The target is a transposase from Bacillales, possibly only one domain of it, and the binder is a nanobody.

Target sequence: MKNKLYVSILHRQVYPGPNVAPWEFAIEADSRVEEVFSKLFSQISDVELTNFLRSHLPAIPYHLDKENHQIDLRTMKLYALVHEYGDEESKKFVESLPYFR

Starting binder sequence: QVQLVETGGGLVQAGGSLRLSCATSGFSIIGLNVGWYRQAPGKERELVASITYNGDINYADSVKGRFTISRDNAKNTISLEMNSLKPDDTAVYYCNIRSPIRSSGQNWGQGTQVTVSS

A model of the two together, with the target as the first chain:
């Protein structure tokens, strides 16, 4: 069963209604697609936690560029999902992004 | 949480240069509009420079030819190179990001002080 969902990539959230919180994209998706969004958001959060721990542990090397790349990769996957399941406005926006294809 | 941290401010003599940097954390700036704003004491916050998500750059008239904004999506950083600084450029400078698609929430940094002495 597909439901209308409201996604904020900036805040890494999926909402069940348009008045819950600020969002950027409306999508129609089933529970499997919703779980993929949640997994990608969780993976970005895990990278963020790893960055925090590394920056506070003096014996561990820290390479911000690798972590930013991991966040960027997941962000592009999130935009690809928005392109597939989003409304026409959302699809046009994603098609206008650099590196989309 | 989404965080924006500005660095590079300070005290500089008129005619000098500074480079401001904004580090973003916990999100990618891919797909977002970014910019630098400033607020002098007793004044409203004003746009200094912006870059849209697809690369269009705008400058306030008062800084054209002296300031250069850049973004590095891979490093999630936004920079402002400020040359030929004037006392009128004295302000707190703020980094800003926002969605180009909806007018929902903007994110601001805490600001960095730039002081230009005569």
């Amino acid at each position: 069963m597909k439901n209308k969902l409201y996604v904020s990539i900036l805040h890494r959230q999926v909402y069940p209604g348009p008045n819950v919180a600020p969002w950027e994209f409306a999508i129609e998706a089933d529970s499997r697609v919703e779980e993929v969004f949640s997994k990608l958001f969780s993976q970005i959060s895990d990278v963020e936690l790893t960055n925090f721990l590394r920056s506070h542990l003096p014996a561990i090397p820290y390479h911000l560029d690798k972590e930013n790349h991991q966040i960027d990769l997941r962000t592009m996957k999130l935009y690809a999902l928005v392109h597939e399941y989003g409304d026409e406005e959302s699809k046009k926006f994603v098609e206008s992004l650099p590196y989309f294809r | 949480q989404v965080q924006l941290v500005e660095t590079g401010g300070g005290l500089v003599q008129a005619g000098g240069s500074l480079r401001l940097s904004c580090a973003t954390s916990g999100f990618s700036i891919i797909g977002l509009n970014v910019g630098w704003y400033r607020q002098a004491p007793g004044k409203e916050r004003e746009l200094v420079a912006s870059i849209t998500y697809n690369g269009d750059i705008n400058y306030a008239d008062s800084v054209k030819g002296r300031f250069t904004i850049s973004r590095d999506n891979a490093k999630n950083t936004i920079s402002l190179e400020m040359n030929s600084l004037k006392p009128d450029d004295t302000a707190v400078y703020y980094c800003n990001i926002r969605s180009p698609i909806r007018s929902s929430g903007q994110n601001w940094g805490q600001g960095t002080q730039v002081t230009v002495s005569s």

In these notes, structures and binding effects alike are computed inferences, not observations. Residues are numbered sequentially along each chain.

## Variant 1: I30D/R102M

Two binder residues changed in the starting design, the first current lead. Ile30, in CDR1, lay against the target's Asp72 and Met76, and its backbone hydrogen-bonded to Tyr79. Arg102, in CDR3, covered Trp23 and Glu24 and hydrogen-bonded to the backbone of Trp23. The modelled interaction got much weaker, and no dependable placement emerged for either new side chain. One likely reason is that Asp30 would put a negative charge near the target's Asp72, though the pair does not separate the two effects.

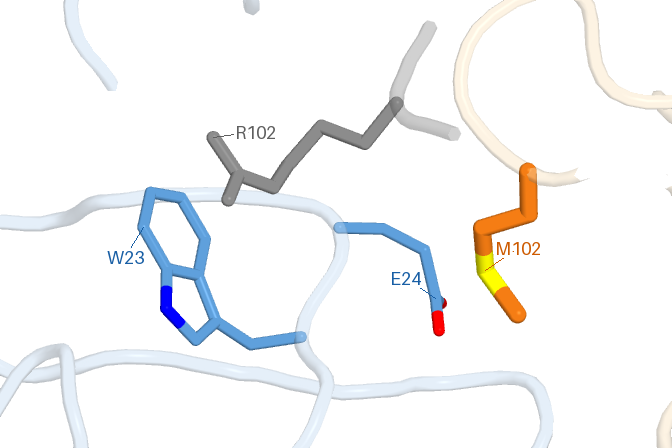
R102M laid onto the earlier design's pose, with the old side chain in gray, the new one in orange, and the target's Trp23 and Glu24 in blue. Throughout, dashed lines are the polar contacts of just the one model drawn; the description keeps to bonds found in a majority of the models.

## Variant 2: G26R/Y53R

The starting design was still the current lead. Gly26, in CDR1, offered only a backbone hydrogen bond to the target's Arg12. Tyr53, in CDR2, rested on Phe93, Ser96 and Leu97 and hydrogen-bonded to Ser96. The calculation strongly disfavored this pair, and the new contacts could not be placed reliably. Arg26 may have suffered from sitting near Arg12, a like charge, but either substitution could be responsible.

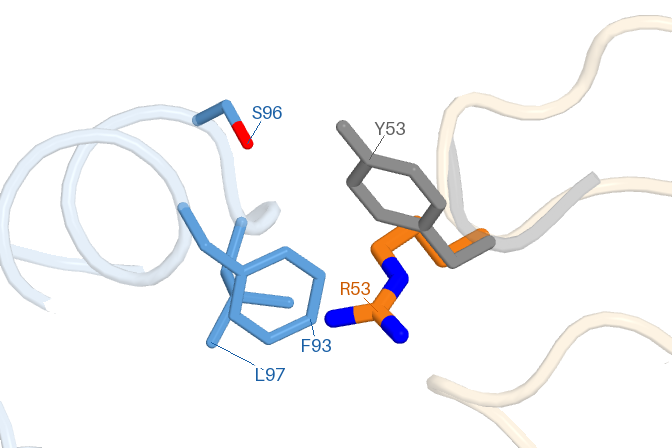
Y53R laid onto the earlier design's pose, beside the target's Phe93, Ser96 and Leu97.

## Variant 3: F27S/N107Y

Phe27, in CDR1, lay against the target's Leu10. Asn107, in CDR3, only grazed Leu10 and His11. With both substitutions the modelled interaction got stronger, and this became the current lead. Ser27 made little contact, while Tyr107 covered Leu10 and His11 and hydrogen-bonded to His11. Binder Leu32 also came to rest on Leu10. A tyrosine plausibly suits this loop because it combines a broad aromatic face with a polar hydroxyl, although the pair alone cannot assign the credit.

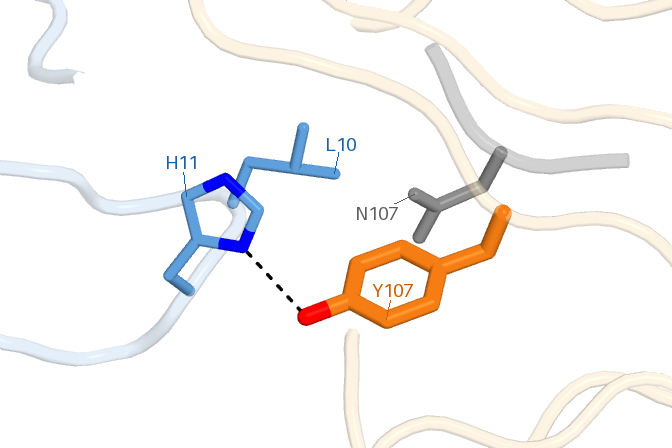
N107Y beside the target's Leu10 and His11.

## Variant 4: S99G/Y107F

Both substitutions fell in CDR3. Ser99 brushed the target's Leu10 and Glu24; Tyr107 made the contacts just described with Leu10 and His11. The result was a much weaker modelled interaction, with neither new residue confidently placed. Phenylalanine keeps the aromatic ring but lacks the hydroxyl, so losing the hydrogen bond to His11 may have contributed. S99G could have mattered too.

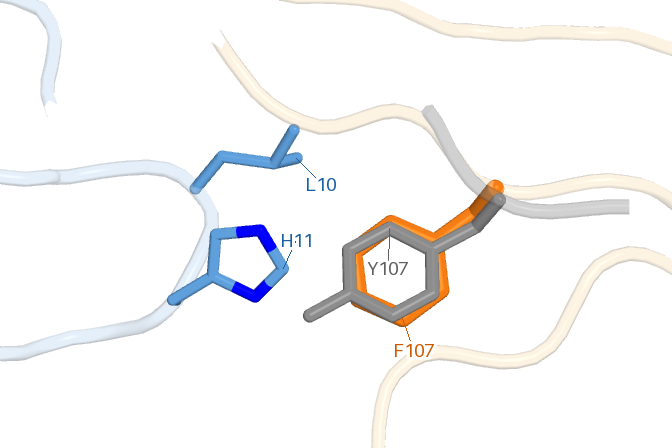
Y107F beside the target's Leu10 and His11.

## Variant 5: Y53W/R102Y

Tyr53 still lay across the target's Phe93, Ser96 and Leu97, with its hydrogen bond to Ser96. Arg102 now rested on Trp23 and Glu24. Replacing both with other aromatics was strongly disfavored by the calculation, and the model gave no trustworthy contacts for them. Tryptophan's extra bulk may fit poorly at position 53, while tyrosine at 102 gives up a positive charge near Glu24; the two effects remain entangled.

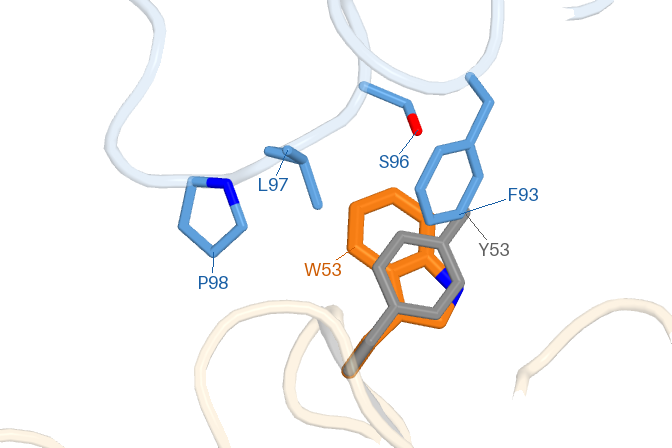
Y53W laid onto the earlier design's pose, near the target's Phe93, Ser96, Leu97 and Pro98.

## Variant 6: I101W/R102F

These neighbors sit in CDR3. Ile101 filled a space formed by the target's Glu24, Phe25 and Phe93, and Arg102 lay beside Trp23 and Glu24. The modelled interaction weakened greatly, and the new side chains had no reliable position. Both replacements are large aromatics, so crowding is a reasonable suspicion, but the contacts do not settle it.

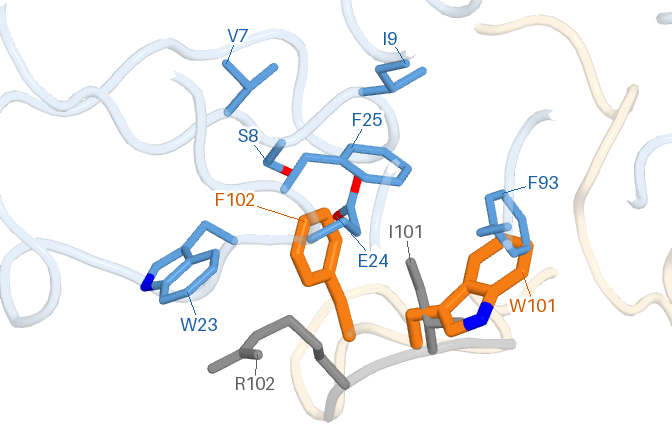
I101W/R102F laid onto the earlier design's pose, among target residues including Trp23, Glu24, Phe25 and Phe93.

## Variant 7: R102G

Here Arg102 was changed alone, removing the side chain that rested on the target's Trp23 and Glu24. The modelled interaction got weaker, though the complex could still be described. Gly102 only skimmed those two residues, and binder Ile101 lost its contact with Glu24. New hydrogen bonds from Ser103 to Trp23 did not make up the difference. The likely cause is the loss of a long, positively charged side chain beside an acidic residue.

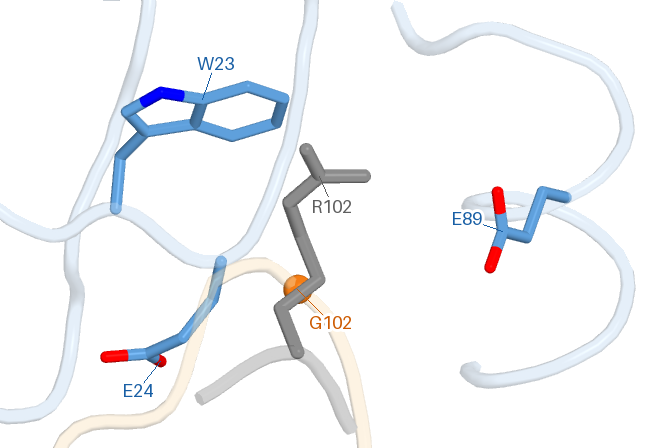
R102G beside the target's Trp23, Glu24 and Glu89.

## Variant 8: Y107N

This substitution returned position 107 to asparagine while keeping Ser27. Tyr107 had covered the target's Leu10 and His11 and hydrogen-bonded to His11. The calculation disfavored the change: Asn107 merely touched Leu10, and Leu32's contact with Leu10 disappeared as well. Asparagine is smaller and has no aromatic ring, which probably explains the lost coverage. This test isolates a predicted benefit of Tyr107 when Ser27 is present.

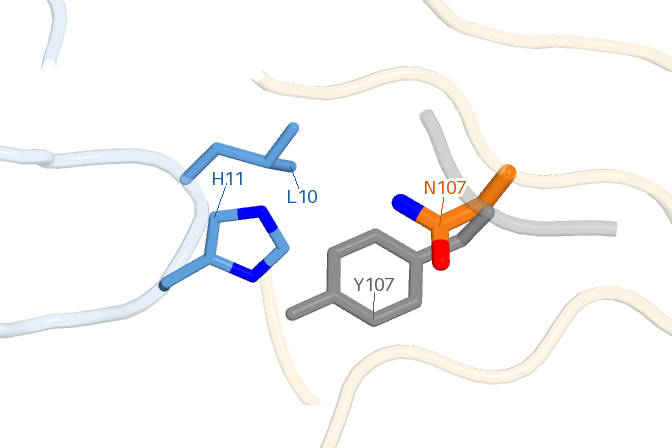
Y107N beside the target's Leu10 and His11.

## Variant 9: G31D/Y53A

Gly31, in CDR1, just reached the target's Tyr79, Phe93 and Leu97. Tyr53 rested on Phe93, Ser96 and Leu97 and hydrogen-bonded to Ser96. Together the substitutions made the modelled interaction much weaker, without a dependable view of the new contacts. Alanine is too small to replace tyrosine's coverage, and Asp31 would bring a charge toward a largely hydrophobic area. Either could have contributed.

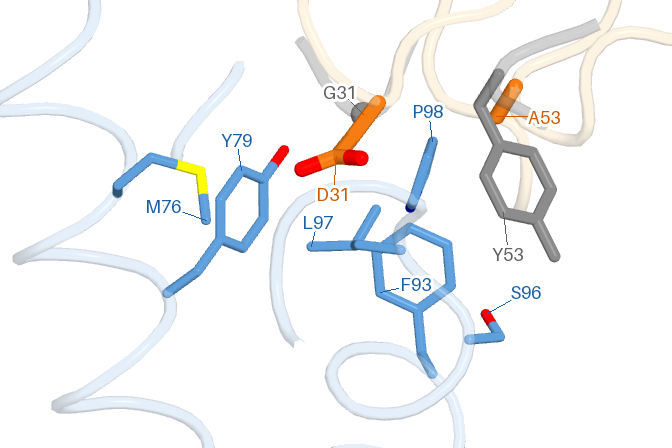
G31D/Y53A laid onto the earlier design's pose, around target residues including Tyr79, Phe93, Ser96 and Leu97.

## Variant 10: G105R/Y107R

Gly105 and Tyr107, both in CDR3, faced the same target loop: the glycine grazed Leu10 and His11, while the tyrosine covered them and hydrogen-bonded to His11. The double arginine variant was strongly disfavored by the calculation, and neither arginine settled into a credible position. Two long, charged side chains probably suit the greasy surface of Leu10 poorly, but their separate effects are unknown.

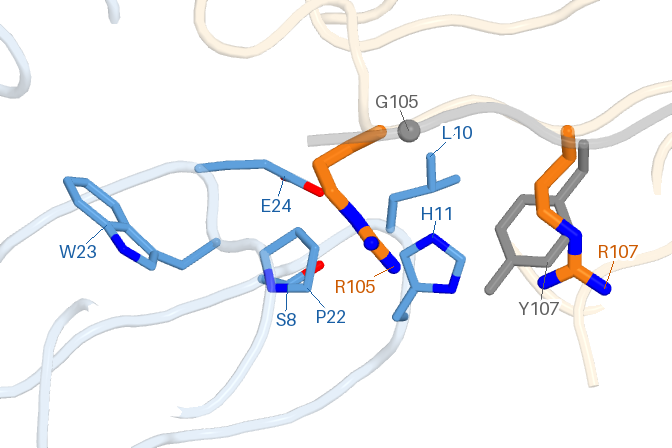
G105R/Y107R near target residues including Leu10, His11, Pro22 and Glu24.

## Variant 11: S28D

Ser28, in CDR1, hydrogen-bonded to the target's Asp72 and lay against Thr75. Changing it alone to aspartate weakened the modelled interaction. Asp28 did form a salt bridge with Arg12 and a hydrogen bond to Thr75, but it also came near Glu48, a like charge. Contacts elsewhere were lost, including Ile30's with Asp72 and Lys75's backbone hydrogen bond to Asn68. Repulsion from nearby acid may have outweighed the new salt bridge.

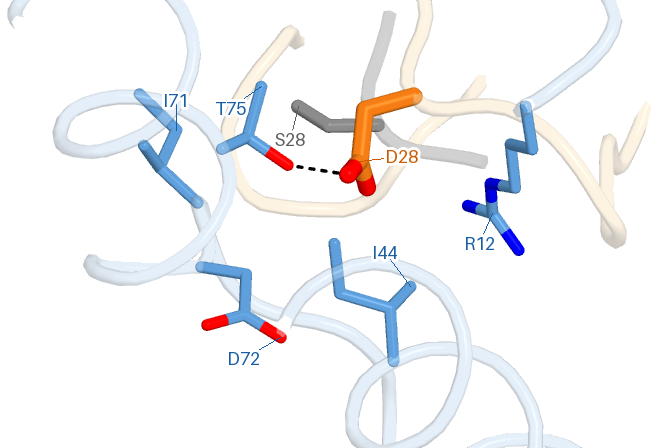
S28D near the target's Arg12, Ile44, Ile71, Asp72 and Thr75.

## Variant 12: G26K

Gly26 still contributed a backbone hydrogen bond to the target's Arg12. Lysine was introduced there alone, and the modelled interaction got stronger, making this the current lead. Lys26 kept the bond to Arg12, added a backbone hydrogen bond to Glu48 and lay against that residue. A positive side chain beside an acidic one is a plausible source of the gain.

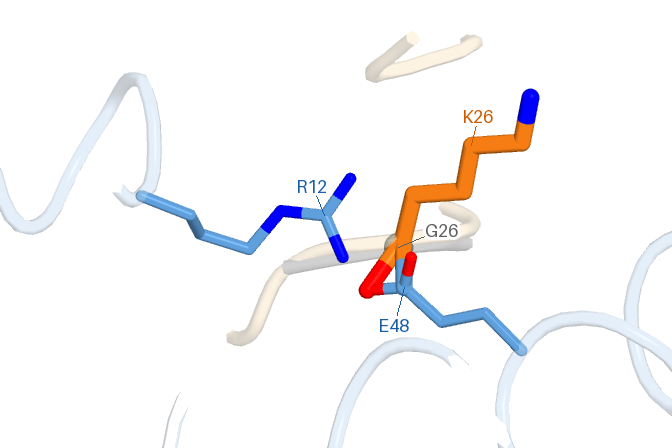
G26K beside the target's Arg12 and Glu48.

## Variant 13: N54L/R102N

Asn54, in CDR2, hardly met the target's Ser96 and Pro98. In the new lead, Arg102 contacted Trp23 and Glu24, hydrogen-bonded to Glu24's backbone and formed salt bridges with Asp87 and Glu89. The pair produced a much weaker modelled interaction. Leu54 rested on Ser96, but Asn102 found no lasting contact, and Tyr53 lost its hydrogen bond to Ser96. Losing arginine's charge near several acids is the likeliest explanation, though not an isolated one.

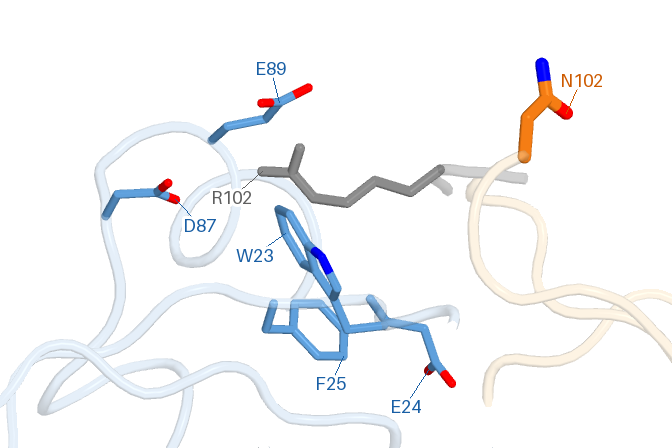
R102N among the target's Trp23, Glu24, Phe25, Asp87 and Glu89.

## Variant 14: L32M/Y107W

Leu32, in CDR1, and Tyr107, in CDR3, both rested on the target's Leu10, and Tyr107 also hydrogen-bonded to His11. Replacing the two together was strongly disfavored by the calculation, leaving no confident picture of the new contacts. Tryptophan is bulkier than tyrosine and may not fit the same space; the contribution of L32M cannot be told apart.

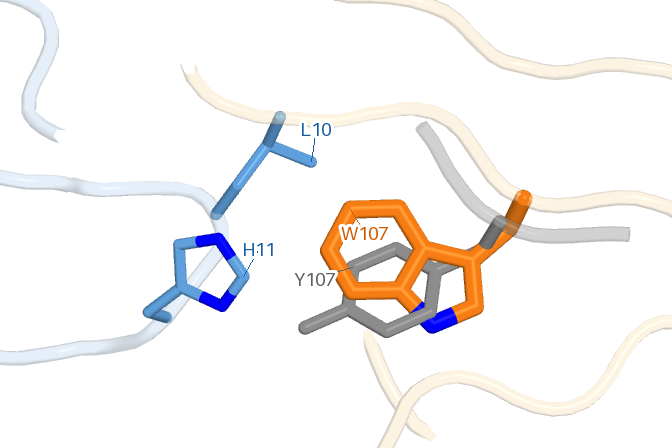
Y107W beside the target's Leu10 and His11.

## Variant 15: S28Q/Y53V

Ser28 hydrogen-bonded to the target's Asp72 and touched Thr75, while Tyr53 covered Phe93, Ser96 and Leu97 and hydrogen-bonded to Ser96. The variant's modelled interaction was far weaker, and its new side chains could not be located with confidence. Valine lacks both tyrosine's ring and its hydroxyl, a plausible part of the loss. The longer Gln28 may also have fitted badly.

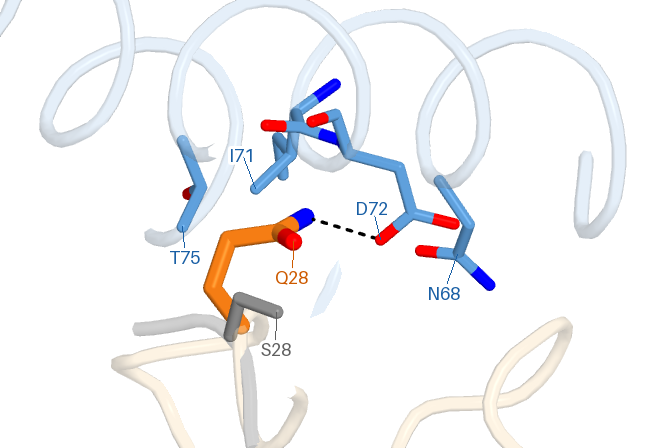
S28Q laid onto the earlier design's pose, near the target's Asn68, Ile71, Asp72 and Thr75.

## Variant 16: N54L/G105V

Asn54 and Gly105 each made only slight contact, the first with the target's Ser96 and Pro98, the second with Leu10 and His11. Changing both was favored by the calculation, and the variant became the current lead. Leu54 settled on Ser96, and Val105 covered Leu10, His11, Pro22 and Glu24. Lys26 also reached the backbone of Ser45, although Tyr53 lost its hydrogen bond to Ser96. Added hydrophobic surface probably helped, with credit shared between the substitutions.

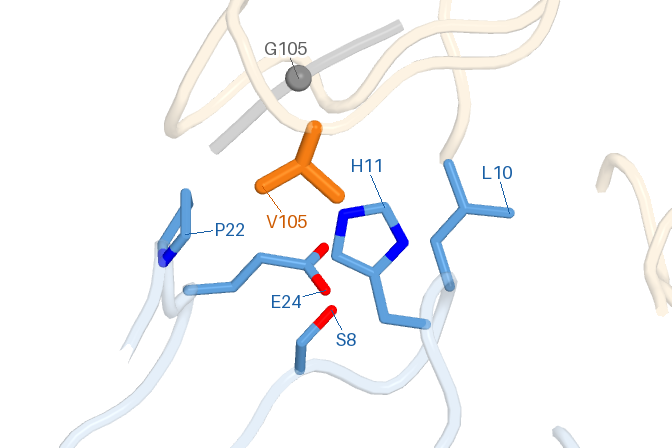
G105V near target residues including Leu10, His11, Pro22 and Glu24.

## Variant 17: K26G/R102I

Lys26 now hydrogen-bonded through its backbone to the target's Arg12 and through its side chain to the backbone of Ser45. Arg102 rested on Pro22 and Trp23 and hydrogen-bonded to Trp23's backbone. Removing both made the modelled interaction much weaker, with no trustworthy placement for the replacements. Neither glycine nor isoleucine has a side chain able to hydrogen-bond, so lost polar contacts are a likely factor.

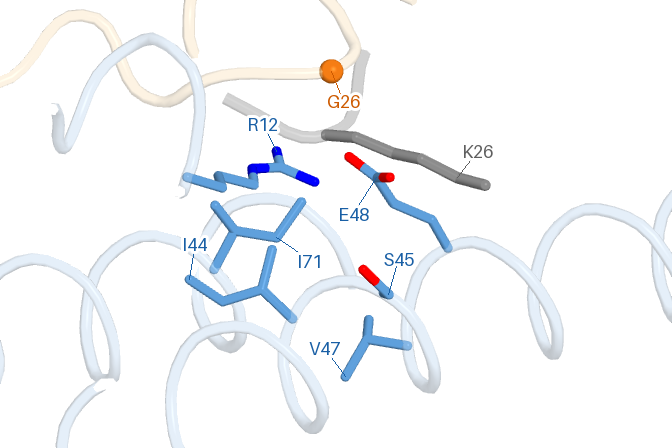
K26G laid onto the earlier design's pose, near target residues including Arg12, Ser45 and Glu48.

## Variant 18: G31I/R102Q

Gly31 barely met the target's Tyr79, Phe93 and Leu97; Arg102 had the contacts just described with Pro22 and Trp23. This time the modelled interaction was essentially unchanged, so the current lead stayed in place. The binder shifted on the target. Ile31 covered Ile71 and Tyr79, and Gln102 moved to Glu24, but Lys26 lost its contacts with Ser45 and came near Arg12, a like charge. Gains and losses may roughly have cancelled.

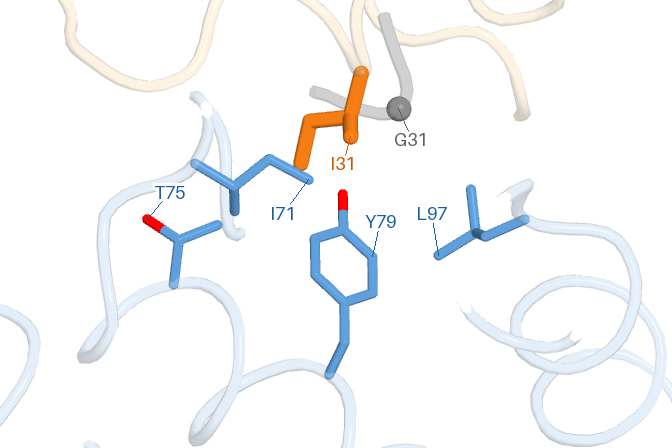
G31I near the target's Ile71, Thr75, Tyr79 and Leu97.

## The final design

The overall best was the N54L/G105V variant, which also carried F27S/N107Y and G26K. Its predicted interaction was far stronger than the starting design's.

Final binder sequence: QVQLVETGGGLVQAGGSLRLSCATSKSSIIGLNVGWYRQAPGKERELVASITYLGDINYADSVKGRFTISRDNAKNTISLEMNSLKPDDTAVYYCNIRSPIRSSVQYWGQGTQVTVSS

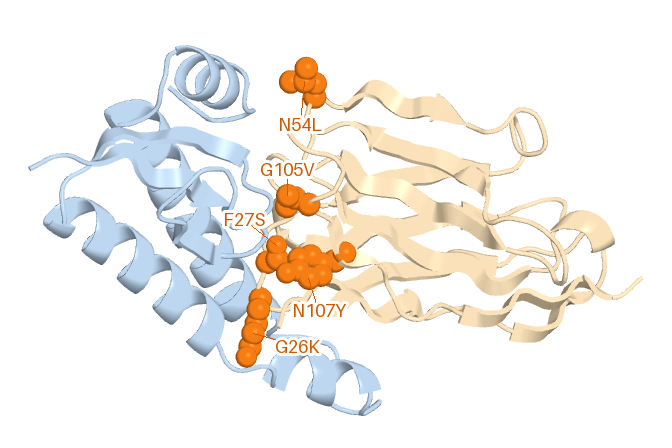
The whole final complex, with the target in pale blue, the binder in pale orange, and the side chains that differ from the start as orange spheres.

## What this target wants from a binder

The predictions favor a CDR3 that covers the target's Leu10 and His11. Tyrosine at 107 is the best supported choice: asparagine alone was weaker, and phenylalanine, arginine and tryptophan all failed to help in pairs. Valine at 105 adds hydrophobic cover, though its gain came together with Leu54.

At 26, lysine outperformed glycine on its own, near Glu48 and Ser45. At 102, a long, positively charged arginine suits the surroundings of Trp23 and Glu24. Glycine alone was weaker there, yet glutamine held level alongside Ile31, so arginine is preferred rather than proven essential.

Tyr53, against Phe93 and Leu97, looks worth keeping: arginine, tryptophan, alanine and valine all accompanied large losses, though always with a second substitution. Small, polar Ser28 suits Asp72 and Thr75; aspartate alone was worse. Ile30 and Ile101 supply hydrophobic contact, and their replacements fared badly only in pairs.

The predictions advise against adding acid near Asp72 and Glu48, stripping the contacts around Leu10, or assuming that a larger aromatic will improve a position already filled.